# A nanobody at the surface of a LysR family regulator

Target, a LysR family transcriptional regulator from Klebsiella pneumoniae (possibly a single domain): MRPVLDFNALKIFIAVVERDSFVGASKALEMPTSNVSRCISQLEDKLNLQLIERSTRHMKLTQAGHLLYTRAKPLLGST

Starting binder, a 125-residue nanobody: QVQLVESGGGSVQAGGSLRLSCAASGKIDETYMLGWFRQAPGKEREGVAALFELFGRAYYADSVKGRFTVSLDNAKNTVYLQMNSLKPEDTALYYCAALDFLDFLLGRLGPDAYWGQGTQVTVSA

Structure prediction before any mutation:
């Protein structure tokens, strides 16, 4: 099967989770905050799953978001 | 720990249908994807369809969308692949697999994947 995701999308997602903010990820990745947010939304659309709840005062992972983070983090650590 | 056994393969003429079955010998972690891969001679193994039961999502390769359906019978602990409108290019060895969610989405095999031995599907013109 051709990949549904690529590593760039995963890197962006992981940065958002680890910085606990879209702005923090934006700075770490050196890309506009709006592009970070759009990439996350596109990833959620491809999965047909919400990964991050944006309606709260602070960012919160969904169950799917936590699963993706747990599985993806080791891949970025290996190169 | 878990064994996967495929059945239902065979030979059929183009336009025909087959239903593959994959019986699991034990409970598979609900965070795993349950699905089907195939490998044609001279080609790399590719994912065909998978079910993410935990979130109720099914995923399909573009080449099989609208023709193949993956489903699960919880009572029988069995995953099915209904294949309709079969084409000669669907000819391949079909494998049932249970693998990590991310590995499936990236199109790769993880170290903890469970695999069946495969069942041959042959579609003649």

The site combines the target's N-terminal stretch around V4 and L5, a helix end and loop at L47 to L49, and a helical face running from Q63 to L75. It is rich in leucine, with a positive charge at R71. The binder approaches mainly through its CDR2 and CDR3 loops, with T31 from CDR1. Numbering is sequential along each chain and follows no antibody scheme.

All structures and changes in binding described here come from computation, and none has been checked by measurement. Each mutant is built on the running best and compared with it, beginning with the starting binder.

## CDR3 leucines and the CDR2 face

Assume L105->R is introduced in CDR3. Is binding to the target predicted to drop?

Prediction: Yes, it drops. The binder's L105 lies against target V4, L5 and L47 and forms a backbone hydrogen bond with V4. The arginine mutant cannot be placed reliably on the target, perhaps because a charge is costly among these nonpolar side chains.

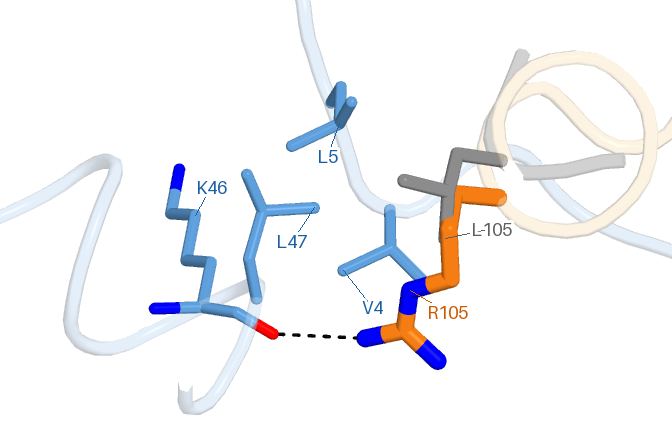
L105->R near target V4, L5, K46 and L47, with the old side chain gray, the new one orange and target residues blue. Each close-up shows one of several predicted models, with close polar atoms joined by dashes; the discussion ignores those that don't recur across predictions.

Does the L102->Y mutant, also in CDR3, improve binding?

Prediction: No, it is a large regression. The binder's L102 nestles among target L10, R71, A72 and L75, and with tyrosine no dependable binding arrangement emerges. A large ring with a polar tip may not fit this space.

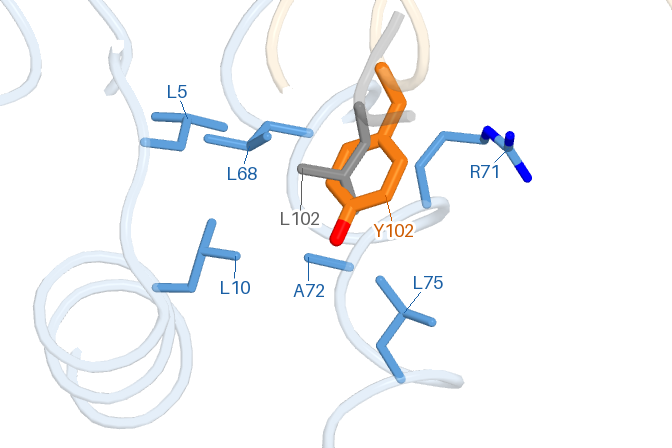
L102->Y among target L10, L68, R71, A72 and L75.

Would the binder bind better or worse after L54->R and Y59->K in CDR2, together with F104->V in CDR3?

Prediction: Much worse. In the running best, L54 grazes target Q63, Y59 hydrogen-bonds to the backbone of target L47, and F104 rests on target M1. The mutant's placement is uncertain. Adding positive charges while removing aromatic rings may suit this oily site poorly, but no single mutation can be blamed.

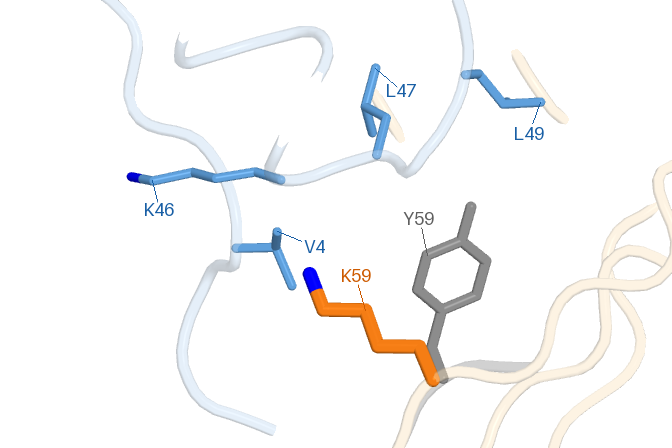
Y59->K, with the mutant laid onto the earlier design's pose, near target V4, K46, L47 and L49.

Assume F55->T in CDR2 is combined with L102->P and L106->F in CDR3. Is binding predicted to drop?

Prediction: Yes, sharply. The binder's F55 covers target L49, Q63, A64 and L67, its L102 meets the helix around target A72, and its L106 touches target L5 and L10. The mutant finds no convincing fit. Threonine offers less surface, proline constrains the loop and phenylalanine adds bulk, and any of these could contribute.

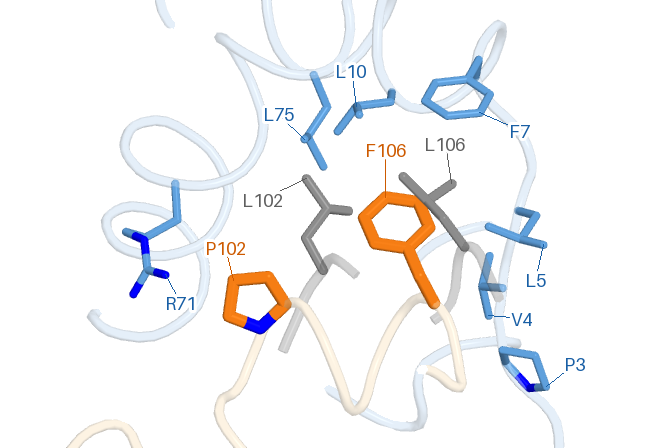
L106->F and L102->P near target L5, F7, L10, R71 and L75.

Does L106->D on its own improve binding?

Prediction: No, it is a severe regression. The binder gives up a leucine that sits against target L5 and L10, and its position on the target becomes unclear. Aspartate probably pays heavily for shedding water beside residues that cannot balance its charge.

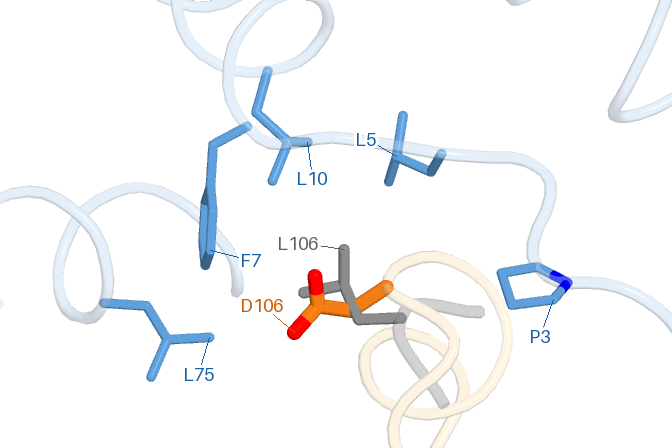
L106->D near target P3, L5, F7, L10 and L75.

## CDR3 along the R71 helix

Would the binder bind better or worse after R108->L?

Prediction: Much better. The binder's R108 leans on target L75, whereas the new leucine makes no lasting contact. Nearby, binder L106 gains a contact with target F7. Removing a charge beside this nonpolar patch may let CDR3 settle, though the contacts hardly explain so large a gain. This mutant becomes the running best.

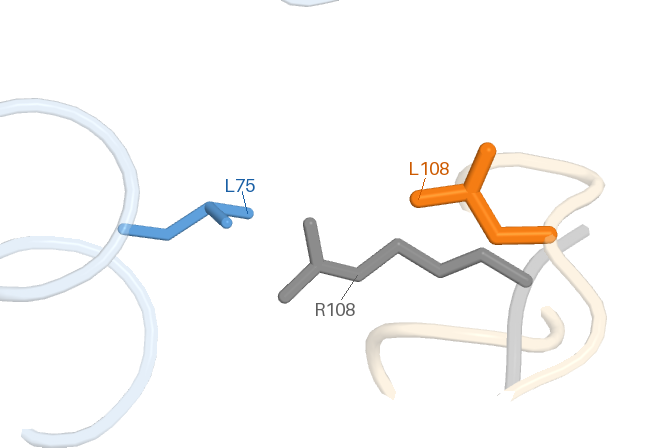
R108->L beside target L75.

Assume F101->E is introduced. Is binding predicted to drop?

Prediction: Yes, steeply. The ring of binder F101 spreads over target L67, L68 and R71, and the glutamate mutant has no trustworthy docked position. Although glutamate could in principle pair with the arginine, covering the leucines appears to matter more.

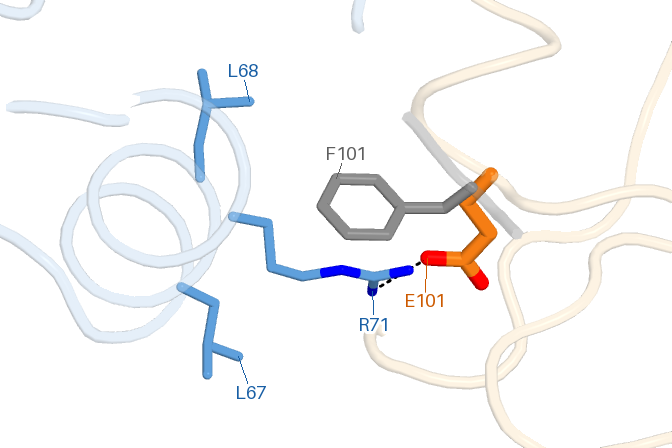
F101->E facing target L67, L68 and R71.

Does the D103->Y mutant improve binding?

Prediction: Yes, it is an improvement. The binder's D103 has no persistent partner on the target. Tyrosine brushes target L75, and binder L102 picks up a contact with that same leucine. An uncharged ring plausibly suits this nonpolar edge better than a carboxylate. The running best now carries R108->L and D103->Y.

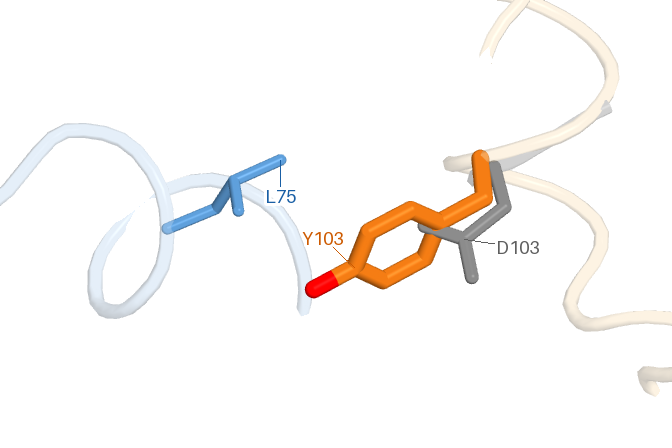
D103->Y beside target L75.

## Around target L47 and the neighboring helix

Would the binder bind better or worse after Y59->V?

Prediction: Far worse. The binder's Y59 both touches target L47 and hydrogen-bonds to its backbone, while valine keeps only the touch. Binder framework residues G47 and A61 lose their hold on target M1, and binder R57 loses its hydrogen bond to target N48. New contacts from binder F52 to target L67 and binder A58 to target N48 do not compensate. The tyrosine's reach and hydroxyl may steady this whole flank.

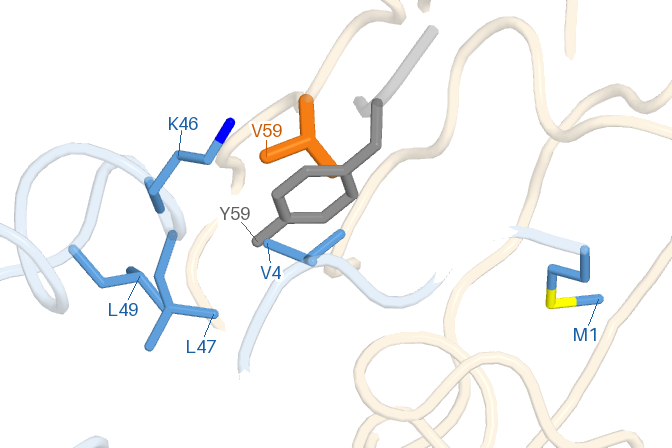
Y59->V near target M1, V4, K46, L47 and L49.

Assume L102->I is introduced. Is binding predicted to drop?

Prediction: No, it stays about level. Isoleucine meets target R71, A72 and L75 just as leucine does. Elsewhere, binder L108 gains target F7 and binder L105 loses target L47. Given the tyrosine result, this position seems to suit a medium aliphatic side chain, with some freedom in branching. The running best keeps leucine.

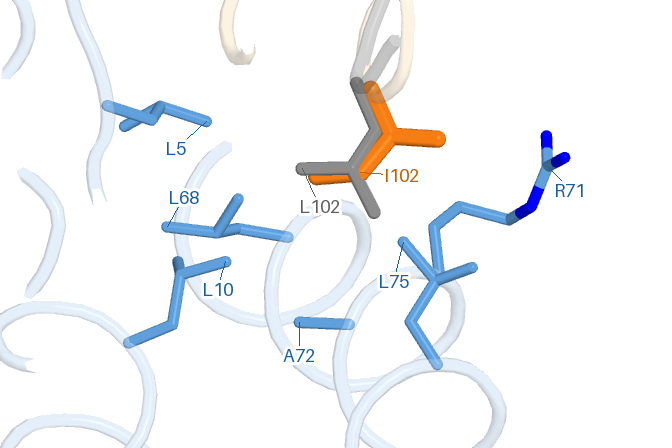
L102->I among target L10, L68, R71, A72 and L75.

Does the L105->F mutant improve binding?

Prediction: No, binding is about the same. Like leucine, phenylalanine lies against target V4, L5 and L47 and makes backbone hydrogen bonds with V4 and L5. In this background the larger nonpolar group appears to be accommodated without benefit, and it is not carried forward.

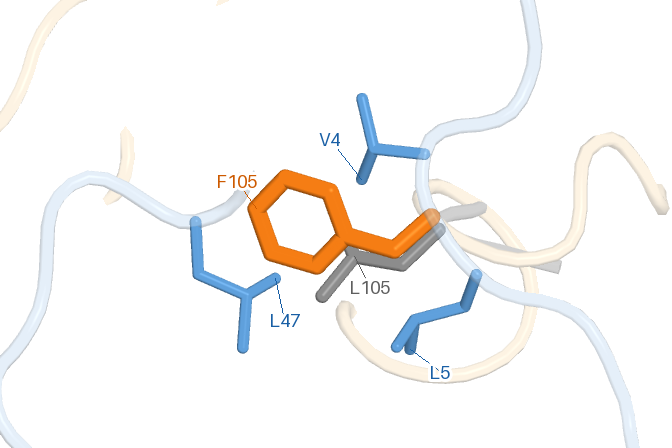
L105->F against target V4, L5 and L47.

Would the binder bind better or worse after F55->L, F104->M and L106->M?

Prediction: Worse. Binder L55 keeps target L49, A64 and L67 but misses Q63, and binder M104 only skims target M1. Binder M106 keeps target L5, F7 and L10 but not D6. Target L67 gains binder F52 and loses binder T31. All the replacements are nonpolar, so shape probably matters as well as hydrophobicity, though their separate effects are unknown.

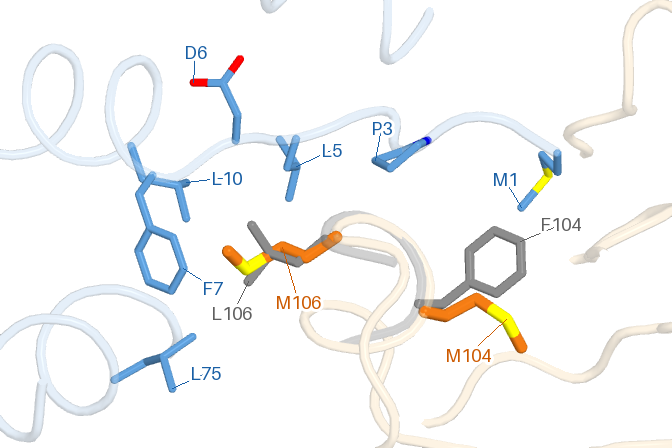
L106->M and F104->M near target M1, L5, D6, F7 and L10.

Assume Y59->L is introduced. Is binding predicted to drop?

Prediction: Yes, by a wide margin. Leucine touches target L47 but, like valine, cannot offer a side-chain hydrogen bond to its backbone. Binder G47 and A61 again let go of target M1, and binder T31 loses its hydrogen bond to target R71. Together, the two aliphatic substitutions suggest that nonpolar contact cannot replace tyrosine's ring and hydroxyl.

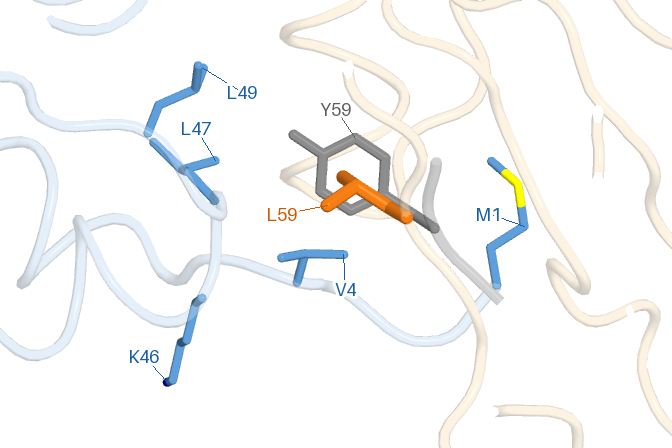
Y59->L near target M1, V4, K46, L47 and L49.

Does the mutant combining F52->S, F55->L and L102->P improve binding?

Prediction: No, it is a regression. Binder S52 loses the light touch that phenylalanine has on target L67, binder L55 retains only target L49, and binder P102 holds target R71 and A72 without reaching L75. Binder T31 also leaves target L67. Other binder residues fill in, with L54 meeting target L67, Y59 meeting target V4 and L106 meeting target L75. The smaller side chains probably cover the helix less well, but the loss belongs to the set as a whole.

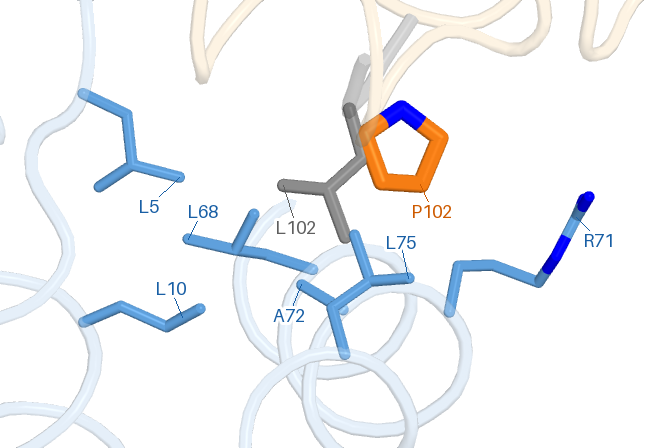
L102->P among target L10, L68, R71, A72 and L75.

## The N48 loop, the N-terminal stretch and the rim at L67

Would the binder bind better or worse after R57->T in CDR2, with F104->M and L109->D in CDR3?

Prediction: Better. Binder T57 stays against target N48 and L49, though it lacks the arginine's hydrogen bond to the N48 backbone. Binder M104 gives up the contact with target M1, and position 109 has no regular target contact before or after. Meanwhile, binder Y59 gains target V4 and binder L108 gains target F7. The interface may seat more snugly, but the contacts do not show which mutation helps. All three enter the running best.

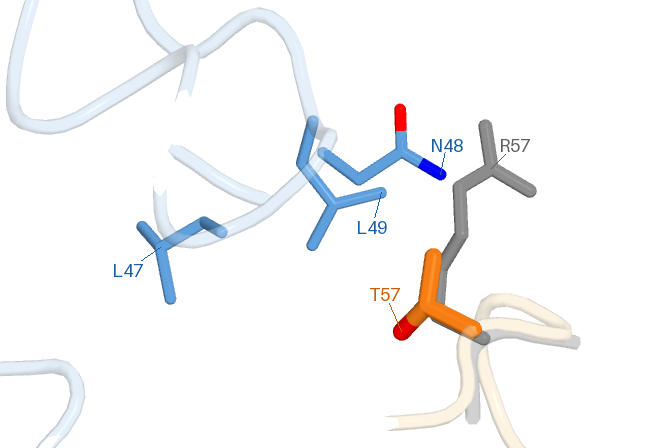
R57->T beside target L47, N48 and L49.

Assume L105->F is now introduced into this running best. Is binding predicted to drop?

Prediction: Yes, greatly. Phenylalanine keeps leucine's backbone hydrogen bonds and side-chain contacts with target V4 and L5, and extends to target L47 and L49. Around it, binder T57 loses target L49, binder Y59 shifts from target V4 to M1, and binder L106 loses target L10. Binder A50 gains target M1 and binder F52 gains target L49. The ring may now crowd its neighbors out of place. A mutation predicted to be neutral in one background can be costly in another.

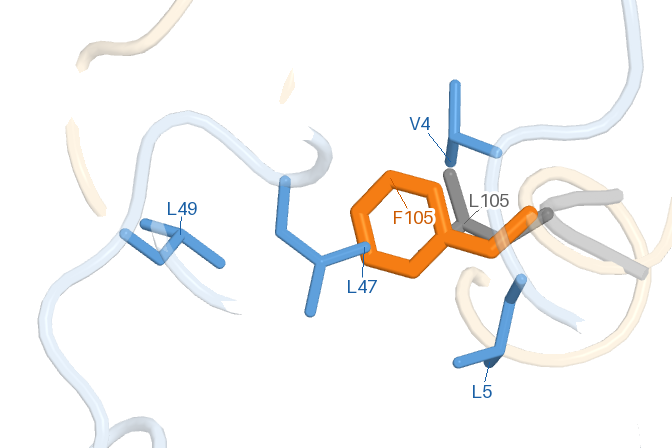
L105->F against target V4, L5, L47 and L49.

Does the F52->Y mutant improve binding?

Prediction: No, it is a major regression. Tyrosine sits more fully against target L67 than phenylalanine does, yet binder T31 loses that leucine, binder T57 loses target N48 and binder F101 loses target L68. The added hydroxyl may disturb the surrounding loops, trading a local gain for wider losses.

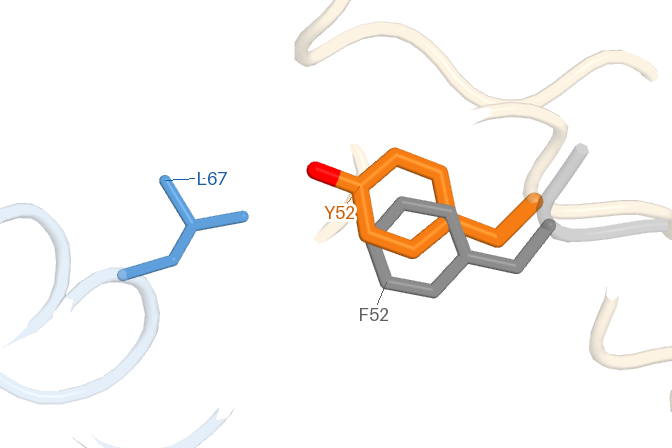
F52->Y beside target L67.

Would the binder bind better or worse after T31->Y in CDR1?

Prediction: Worse. Both side chains touch target L67 and R71, but only threonine hydrogen-bonds to R71. Binder T57 also loses target N48. Tyrosine has a hydroxyl too, but probably holds it too far out to make the same bond.

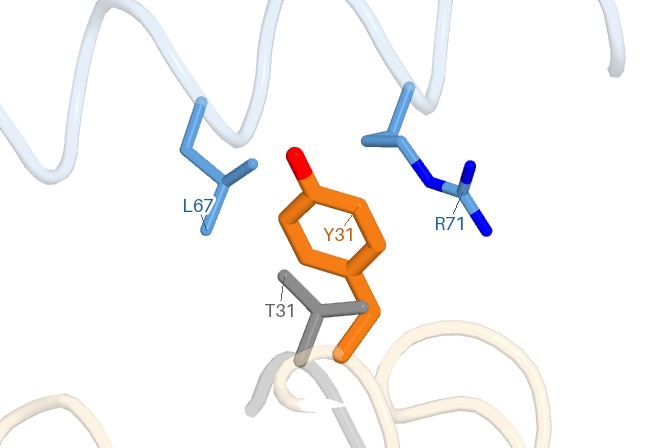
T31->Y beside target L67 and R71.

Assume F52->L, F101->L and L106->I are introduced together. Is binding predicted to drop?

Prediction: Yes, heavily. In the running best, F52 just reaches target L67, F101 covers target L67, L68 and R71, and L106 lies along target L5, D6, F7 and L10. The mutant cannot be positioned with any certainty. Losing flat rings and changing a branch point may spoil the fit, although the mutations cannot be judged individually.

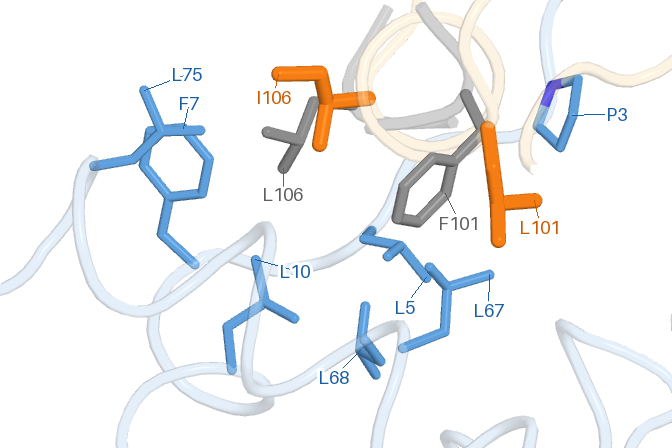
L106->I and F101->L near target L5, F7, L10, L67 and L68.

## What this target wants from a binder

The best design overall carries R57->T, D103->Y, F104->M, R108->L and L109->D. It is predicted to bind far better than the starting binder, and its interface is modelled with confidence.

Final binder: QVQLVESGGGSVQAGGSLRLSCAASGKIDETYMLGWFRQAPGKEREGVAALFELFGTAYYADSVKGRFTVSLDNAKNTVYLQMNSLKPEDTALYYCAALDFLYMLLGLDGPDAYWGQGTQVTVSA

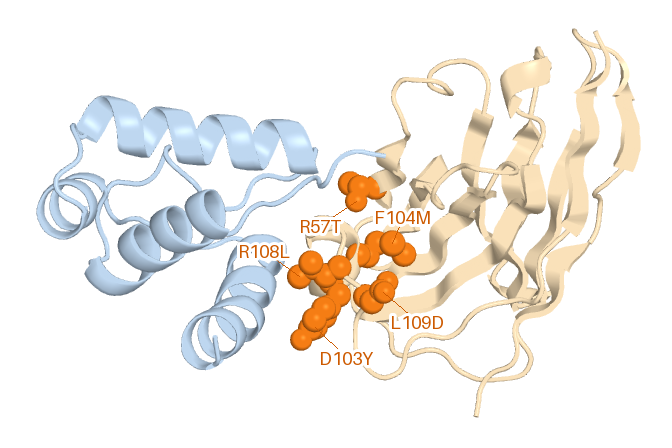
The whole final complex, with the target pale blue, the binder pale orange and side chains that differ from the start as orange spheres.

The predictions favor a closely fitted, nonpolar CDR3. Binder position 101 suits phenylalanine over target L67, L68 and R71, and 102 suits leucine or isoleucine beside target A72 and L75. Leucine is the safest choice at 105, where the backbone pairs with target V4 and L5, and at 106, against target L5, F7 and L10. At the edge, tyrosine at 103 and leucine at 108 are favored over the original charged residues.

They also favor a few well-placed polar groups: binder Y59 bonding to the backbone of target L47, and binder T31 bonding to target R71. Binder D100 forms a salt bridge with that same arginine, though no mutant tests it. Phenylalanine is worth keeping at binder 52 and 55, with the evidence for 55 coming only from combined mutations. Binder T57, M104 and D109 are supported only as a group.

The predictions argue against charges at binder 101, 105 and 106, aliphatic replacements for Y59, and extra bulk at 31, 52, 102 or 105. A new contact appears to be worth little if it displaces those around it.